Substitutions in a helical minibinder against a Vigna Tubby domain protein

A loop proline, flanked by a serine and a histidine, marked the binding site on the target, a Tubby C-terminal domain-containing protein from Vigna. The starting design was a 94-residue minibinder made of two helices joined by a short loop. All structures and binding outcomes described here came from computation, and none was measured.

Target sequence, possibly a single domain of the protein: MTAPVIDVSYCNTQTCTIRINTERGVAYDENRDFLFHIKKTLLSPHNRRVLYDKEKPIVSFYSKILKPQGRCKVFRGERNDPSQLLFSVKKVNNSSNIPDNTTLLNVFLANNNEEIENNFRVIIGGRKESCTVYAGEYISDNDILAHMRNNGDFDVTVYPNVDYAFIVALLMIVKDINCSTHSITQTAYKALKMLQLSLSSLASAKALVVSKK

Starting binder sequence: MSKKLQRIYDRLLERADRLDAEEDRLEAISDQYQAEFNKAAAEGDLKALRKLTKKIQATYNDAMRLRRKSDRLDPDAYEYQKALDKEEAEEAAS

Computed backbone of the complex, before any changes:
Amino acid sequence: MTAPVIDVSYCNTQTCTIRINTERGVAYDENRDFLFHIKKTLLSPHNRRVLYDKEKPIVSFYSKILKPQGRCKVFRGERNDPSQLLFSVKKVNNSSNIPDNTTLLNVFLANNNEEIENNFRVIIGGRKESCTVYAGEYISDNDILAHMRNNGDFDVTVYPNVDYAFIVALLMIVKDINCSTHSITQTAYKALKMLQLSLSSLASAKALVVSKK
Amino acid sequence: MSKKLQRIYDRLLERADRLDAEEDRLEAISDQYQAEFNKAAAEGDLKALRKLTKKIQATYNDAMRLRRKSDRLDPDAYEYQKALDKEEAEEAAS
Repeated sequence: MTAPVIDVSYCNTQTCTIRINTERGVAYDENRDFLFHIKKTLLSPHNRRVLYDKEKPIVSFYSKILKPQGRCKVFRGERNDPSQLLFSVKKVNNSSNIPDNTTLLNVFLANNNEEIENNFRVIIGGRKESCTVYAGEYISDNDILAHMRNNGDFDVTVYPNVDYAFIVALLMIVKDINCSTHSITQTAYKALKMLQLSLSSLASAKALVVSKK
Repeated sequence: MSKKLQRIYDRLLERADRLDAEEDRLEAISDQYQAEFNKAAAEGDLKALRKLTKKIQATYNDAMRLRRKSDRLDPDAYEYQKALDKEEAEEAAS
């Protein structure tokens, strides 16, 4: 029985299914009701993401999992406040037990300062078509908390009493690993163009109003 | 040898982490400017929009400069990491 990572309100007594549209950054439950959206921060060198439950920001993180440190810290709220650390995710680089095609992530809760034993483990399948989240250090079918299949969207099964907001946050980090579209230069260029276009649009509209008066 | 190599690796990662922390600080400042930009846009305050665009661009450029400095450490960090992993494997095998 896992304790809630983000909040107890995200723990169901029954298995639930979540679909994540990774392109639009939205998550739905099995009734197609909206659960979360994930917003990317414009002009963020490390592509900061914020997970929202409606208008409430619940967690934020940078996409730093691909750096040599291979670590991504997840914080409560909208900003990466060190006092609000919830957990960290570390990519495992040198395990002799990793099949050549798979990616292994260790998850450490904030109160696990020593990081000797991971609280959770994530296995990304070699073709990036699946992902499984386990409790503890060992990979056992009895310890499965969630399973995802990548059918373009993420189809996610979350087992009873598992914090499904935590699972969604983990899978957005998995998306960063699976996707090469996090070019900082391209994202920055698009954001700057949008700011310039907004300024030009407002300048044109304001000039038109002035000329009529 | 591995003790010396471990110290060099640790210092390299510490330098990268300090650069990343400064980037985080600049990103928080940029977030505030972007919020002010959105408010100025809603009010139609063209002078403020021009000023904030410059601040956003400058802050981003500074953060990217630090990001590039940090990224330049990555090749060395990977080489030291690989060397340390090799030494660990050889000790486990003996």

In the starting model, that proline, target P45, lay against binder A63, M64 and R67. Acidic binder residues formed salt bridges with target R48, K64, K67 and R79, while nonpolar residues near the binder's loop met a target helix bearing L195, L199 and L202. Below, target residues are identified as such and all others belong to the binder. At each step a script introduced substitutions into the parent sequence, meaning the best design so far, and the variant was compared with that parent.

Step 1 introduced Q34K/Q57L/R67Y. Q34 in helix 1 had grazed target L42 and L43, and Q57 in helix 2 had rested on target L192. R67 had lain against target P45 and H46, hydrogen bonding to the proline's backbone, close to the like charge of target K67. With these substitutions in place, predicted binding fell. No reliable complex emerged, and the loss could not be assigned to any one change.

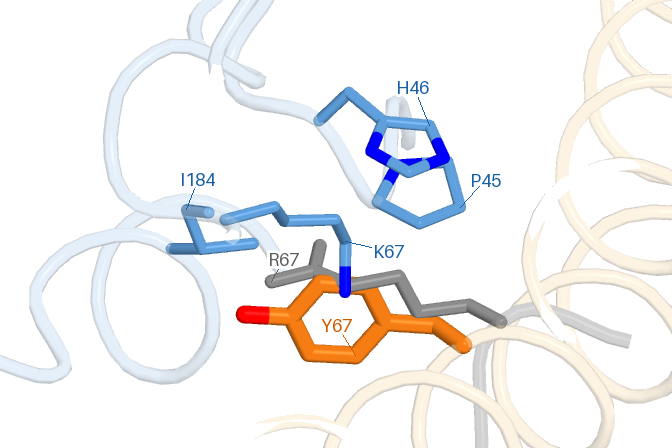
R67Y beside target P45, H46, K67 and I184, with the old side chain in gray, the new one in orange and target residues in blue. In every panel, a dashed line is a polar contact in that particular model; a bond that most other predictions lack is treated as absent in the text.

Step 2 combined L46E/I56V/D74R, all in helix 2. L46 had touched target L199 and A203, I56 had touched target L195, and D74 had formed a salt bridge with target K67 while contacting target P68. All told, the variant was predicted to bind more weakly. Its placement was uncertain, but a carboxylate on a nonpolar patch, a shorter side chain and a reversed charge beside a lysine could each have been costly.

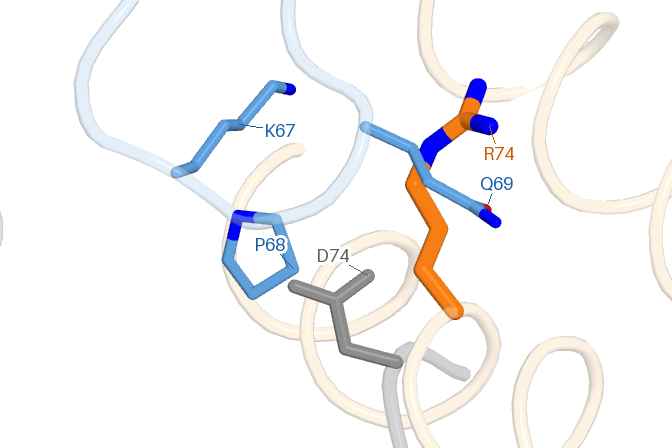
D74R with target K67, P68 and Q69.

Step 3 tested Y33F/L46E/D74Y. Y33 in helix 1 had no consistent target contact, whereas L46 met the target helix and D74 paired with target K67. The computed effect on binding was unfavorable. The model did not settle on a binding mode; the charge at position 46 and the loss of the aspartate were both plausible causes.

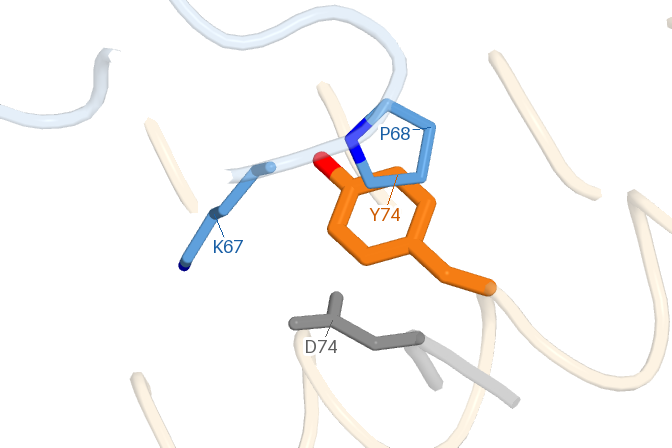
D74Y with target K67 and P68.

Step 4 made R67Y alone, replacing the arginine that contacted target P45 and H46 near target K67. With R67Y in place, modelled binding dropped. The tyrosine's contacts could not be assigned. In this parent, the arginine's hydrogen bond to the target backbone may have been worth more than relief from charge repulsion.

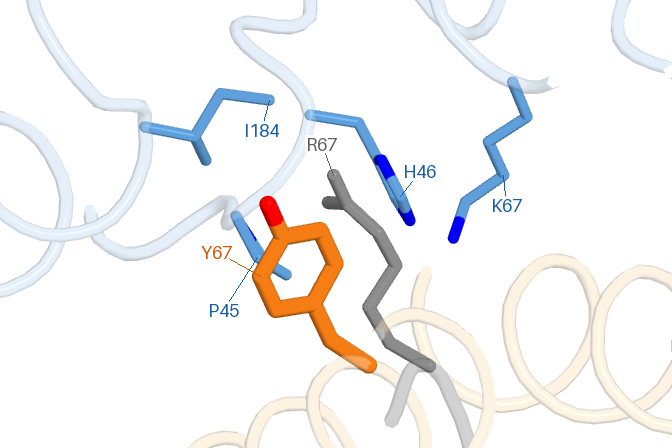
R67Y with target P45, H46, K67 and I184.

Step 5 introduced G44W/Q57I/D71Q. The backbone of loop residue G44 had hydrogen bonded to target K206, Q57 had touched target L192, and D71 had formed a salt bridge with target K67. Overall, this variant was expected to bind more weakly. No dependable geometry was obtained. Replacing a flexible glycine may have strained the turn, and glutamine could not supply the charge of D71.

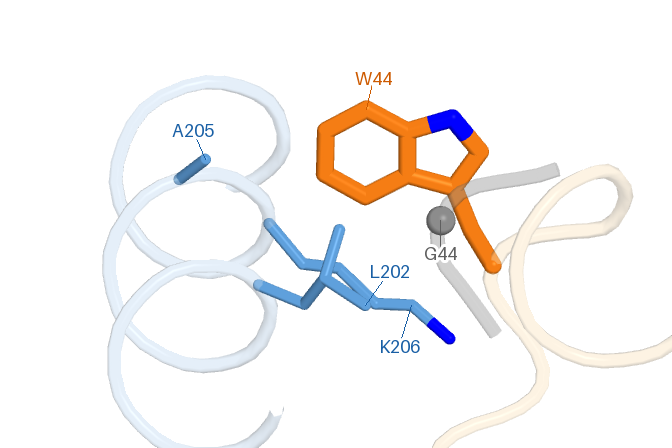
G44W with target L202, A205 and K206.

Step 6 tested R7K/D74Y/D85E. R7, early in helix 1, had no lasting target contact, D74 had engaged target K67 and P68, and D85, late in helix 2, had hydrogen bonded to target N94. The predicted effect was unfavorable, and the complex was poorly defined. Every variant lacking D74 had now fared worse, which suggested that the acid mattered, although it had always been changed alongside other residues.

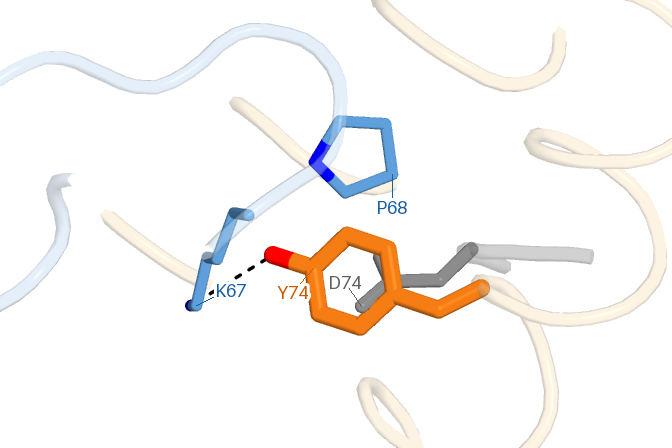
D74Y beside target K67 and P68.

Step 7 combined E27F/A28E/D45Y. E27 in helix 1 had hydrogen bonded to target S44, touched target Y62 and formed a salt bridge with target R48. A28 had only brushed target R79, and D45 in the loop had no regular partner. With these changes in place, computed binding declined. The binder could not be placed reliably. A likely liability was the phenylalanine, which could reproduce neither the charge nor the hydrogen bonding of E27.

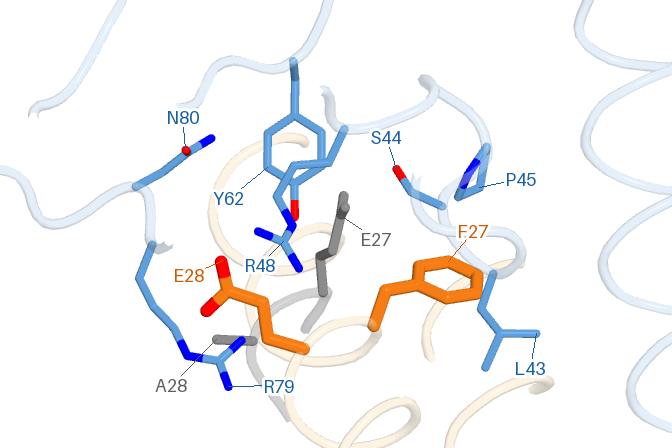
E27F and A28E with target L43, S44, P45, R48, Y62, R79 and N80.

Step 8 made the single substitution D24V in helix 1, where the aspartate had lain against target Y62 and paired with target K64. On balance, the variant was predicted to bind more weakly. Its interface remained unresolved. Loss of the salt bridge may have mattered in this parent, as may valine's short, branched side chain, which suits helices poorly.

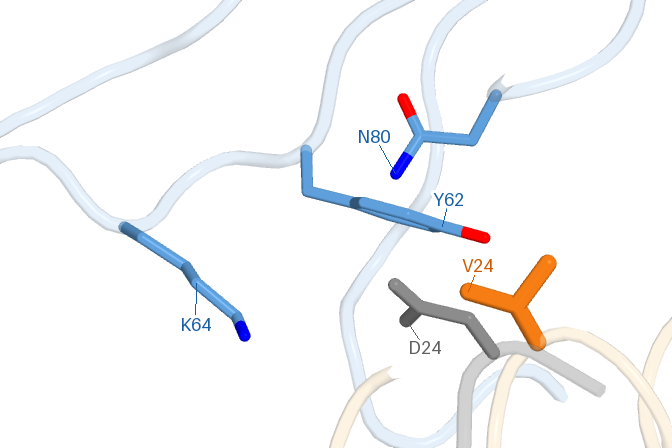
D24V with target Y62, K64 and N80.

Step 9 introduced E23V/A28F/Q57L into the still unchanged starting design. E23 had hydrogen bonded to target H46, A28 had scarcely reached target R79, and Q57 had rested on target L192. The modelled effect on binding was favorable, and the variant became the parent sequence. V23 lay against target P45 and H46, F28 against target R79, and L57 against target L192. D20, D24 and E27 gained contacts with target H46, while D17 lost its hydrogen bond to target Q69 and D31 its salt bridge to target R79. Better nonpolar packing probably outweighed these losses, although no single substitution could be credited.

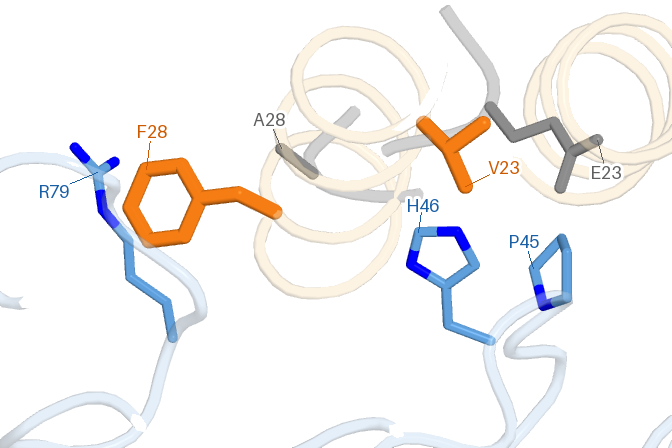
E23V and A28F with target P45, H46 and R79.

Step 10 applied R67Y to the new parent, whose arginine still bonded to the backbone of target P45 and sat near target K67. With R67Y in place, predicted binding rose, and the substitution was carried forward. Y67 contacted target P45, H46, K64 and I184, and D20 gained a hydrogen bond to target Y62. The neutral ring presumably offered a broad packing surface without repelling the lysine. Because the same substitution had been unfavorable in step 4, its benefit appeared to depend on the changes from step 9, perhaps on V23 meeting the same target loop.

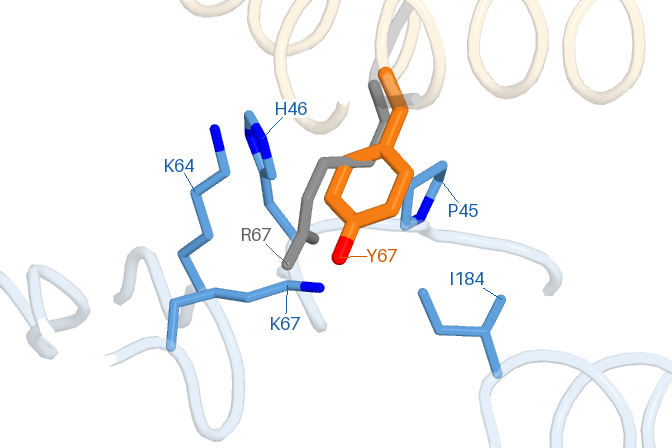
R67Y with target P45, H46, K64, K67 and I184.

Step 11 tested E27D/Q34F/L46I. E27 had hydrogen bonded to target S44 and the backbone of target H46, Q34 had bonded to the backbone of target L42, and L46 had touched target L202 and A203. All told, the variant was computed to bind more weakly. The binder shifted, with F34 meeting target L42, L43 and L192 and I46 only skimming the target helix. D27 kept the bond to target S44 but lost contact with target P45 and H46, suggesting that aspartate was too short, though the other changes may have contributed.

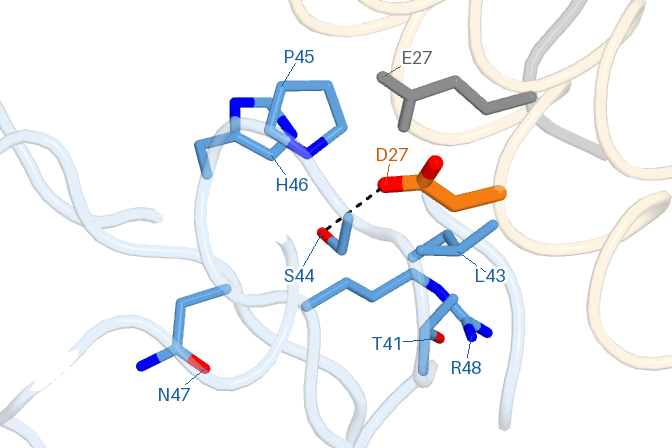
E27D with target T41, L43, S44, P45, H46, N47 and R48.

Step 12 combined D20Q/F28L/A63D. D20 had touched target H46, hydrogen bonded to target Y62 and paired with target K64. F28 had lain on target E78 and R79, and A63 on target P45. The predicted effect was strongly unfavorable, and no credible complex was found. Forcing a carboxylate against the proline was a plausible cause, as were the loss of charge at position 20 and of the ring at position 28.

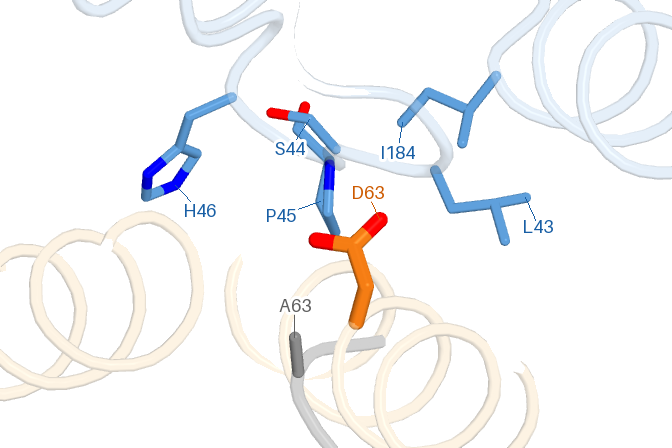
A63D, with the variant laid onto the earlier design's pose, beside target L43, S44, P45, H46 and I184.

Step 13 introduced D20E/E27K/Y67R. D20 had paired with target K64, E27 had engaged the target loop around S44, and Y67 had covered target P45 and H46. With these substitutions in place, modelled binding fell. The binder adopted a different pose, in which E20 bonded to the backbone of target K206, K27 touched target L199, and R67 met target S201 and L202. Added positive charge may have driven this face of the binder away from the basic patch around target R48 and K67.

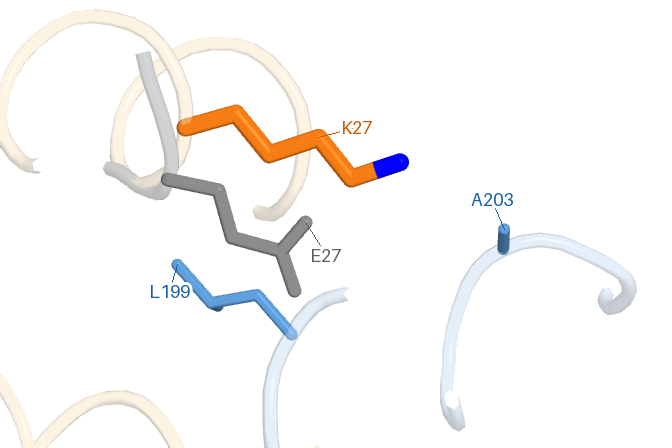
E27K, with the old binder laid onto the new pose, beside target L199 and A203.

Step 14 made D24M alone. In this parent, D24 hydrogen bonded to target H46 and N80. Overall, the variant was predicted to bind about as well as the parent sequence, which was retained. M24 lay against target Y62, F75 and N80, while E27 gained a hydrogen bond to target H46 and Q81 lost its bond to target Q69. Packing by the long, flexible methionine apparently offset the lost polar contacts. The contrast with D24V could have reflected either side-chain shape or the different parent.

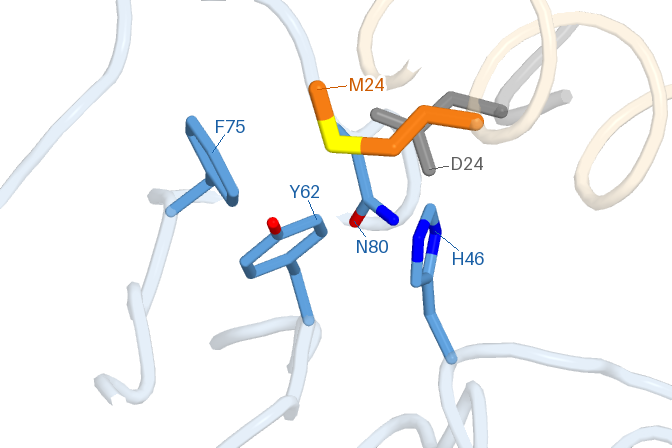
D24M with target H46, Y62, F75 and N80.

Step 15 tested D20E/F28H/L57G. D20 had contacted target H46, Y62 and K64, F28 had contacted target E78 and R79, and L57 had rested on target L192. The computed effect on binding was strongly unfavorable. No trustworthy pose was available to explain it. Glycine would have removed the leucine's packing and could have destabilized helix 2, but positions 20 and 28 had also been altered in the large loss at step 12.

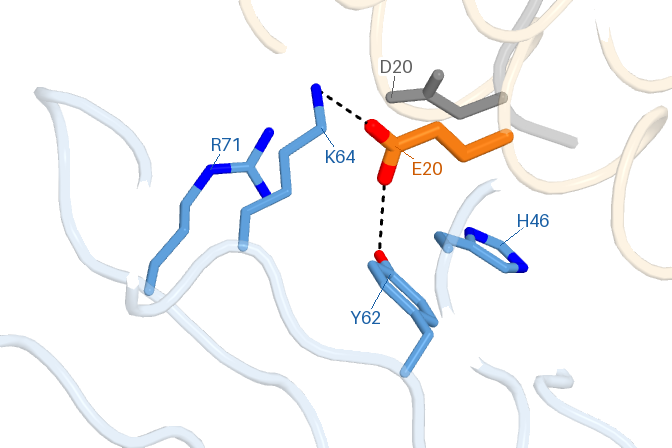
D20E with target H46, Y62, K64 and R71.

Step 16 combined D10N/Q32E in helix 1 with N61D in helix 2. None of the original residues had contacted the target consistently. With these changes in place, predicted binding rose, and the variant became the parent sequence. D61 hydrogen bonded to target Y189, whereas N10 and E32 still had no stable partner. The binder shifted, giving E27 a salt bridge with target R48 and bringing F37 onto target L192 and R50 onto target L199, at the cost of some packing by E27 and F28. A carboxylate accepts a tyrosine's hydrogen bond well, making N61D a plausible contributor, but it was not tested alone.

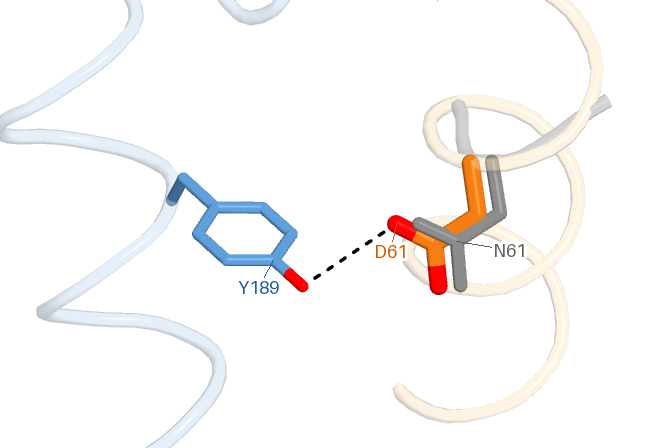
N61D, with the old binder laid onto the new pose, beside target Y189.

Step 17 made M64K in helix 2, where the methionine had lain against target P45. All told, the variant was expected to bind more weakly. The lysine made only glancing contact with the proline. D24 also lost its hydrogen bond to target N80, E27 its bond to the backbone of target H46, and F37 its contact with target L192. Nonpolar cover over the proline probably helped to seat the wider interface.

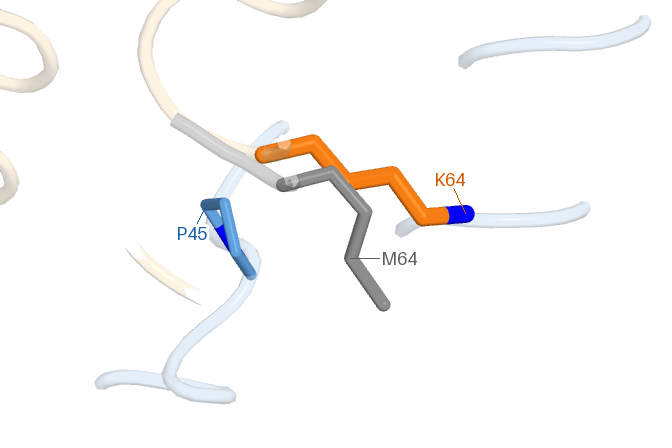
M64K with target P45.

Step 18 introduced Q34E/A41K/Y67R. Q34 had lightly touched target L42 and L43, A41 near the end of helix 1 had no persistent contact, and Y67 had lain on target P45 and H46. The predicted effect was strongly unfavorable. E34 met target L42, K41 found no partner, and R67 regained its bond to the backbone of target P45 but again sat near target K67. T53 and I56 lost contact with target L192, and Y9 lost its bond to target Q69. Renewed repulsion and an acid beside a leucine were both possible causes.

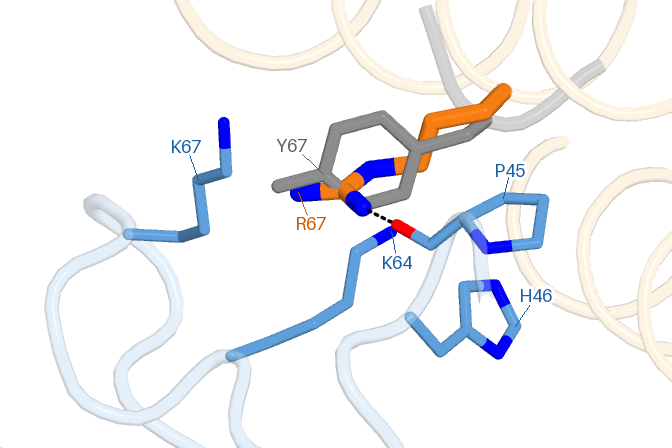
Y67R with target P45, H46, K64 and K67.

The best design overall was that of step 16, which carried D10N/E23V/A28F/Q32E/Q57L/N61D/R67Y. It was predicted to bind far better than the starting design, and its interface was modelled with confidence.

Final binder sequence: MSKKLQRIYNRLLERADRLDAEVDRLEFISDEYQAEFNKAAAEGDLKALRKLTKKILATYDDAMRLYRKSDRLDPDAYEYQKALDKEEAEEAAS

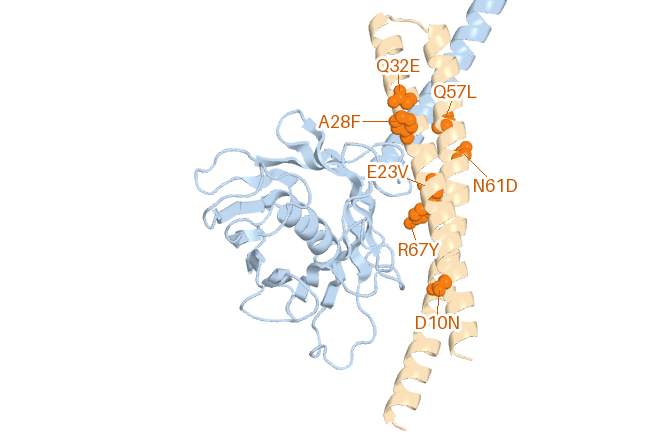
The whole final complex, with the target in pale blue, the binder in pale orange and side chains that differ from the start as orange spheres.

Taken together, the predictions favored uncharged packing around target P45 and H46, supplied by V23, Y60, A63, M64 and Y67. Single substitutions supported methionine over lysine at position 64 and tyrosine over arginine at position 67, the latter only once E23V/A28F/Q57L was present. Around this center, the favored design set acids against the target's basic residues: D17 at target R71 and K73, D20 at target K64, E27 and D31 at target R48, and D71 at target K67, with D74 nearby at target P68 and Q69. Position 24 accepted aspartate or methionine in the improved background. On the weaker evidence of grouped substitutions, the predictions also favored an aromatic F28 against target R79, a nonpolar L57 joining F37 and I56 at target L192, and a hydrogen bond acceptor, D61, at target Y189. The features to avoid, according to the models, were charged side chains against the target proline, positive charge facing target R48 or K67, replacement of the acids at positions 20, 27 and 74, and acidic residues or glycine where the binder met the target's leucines.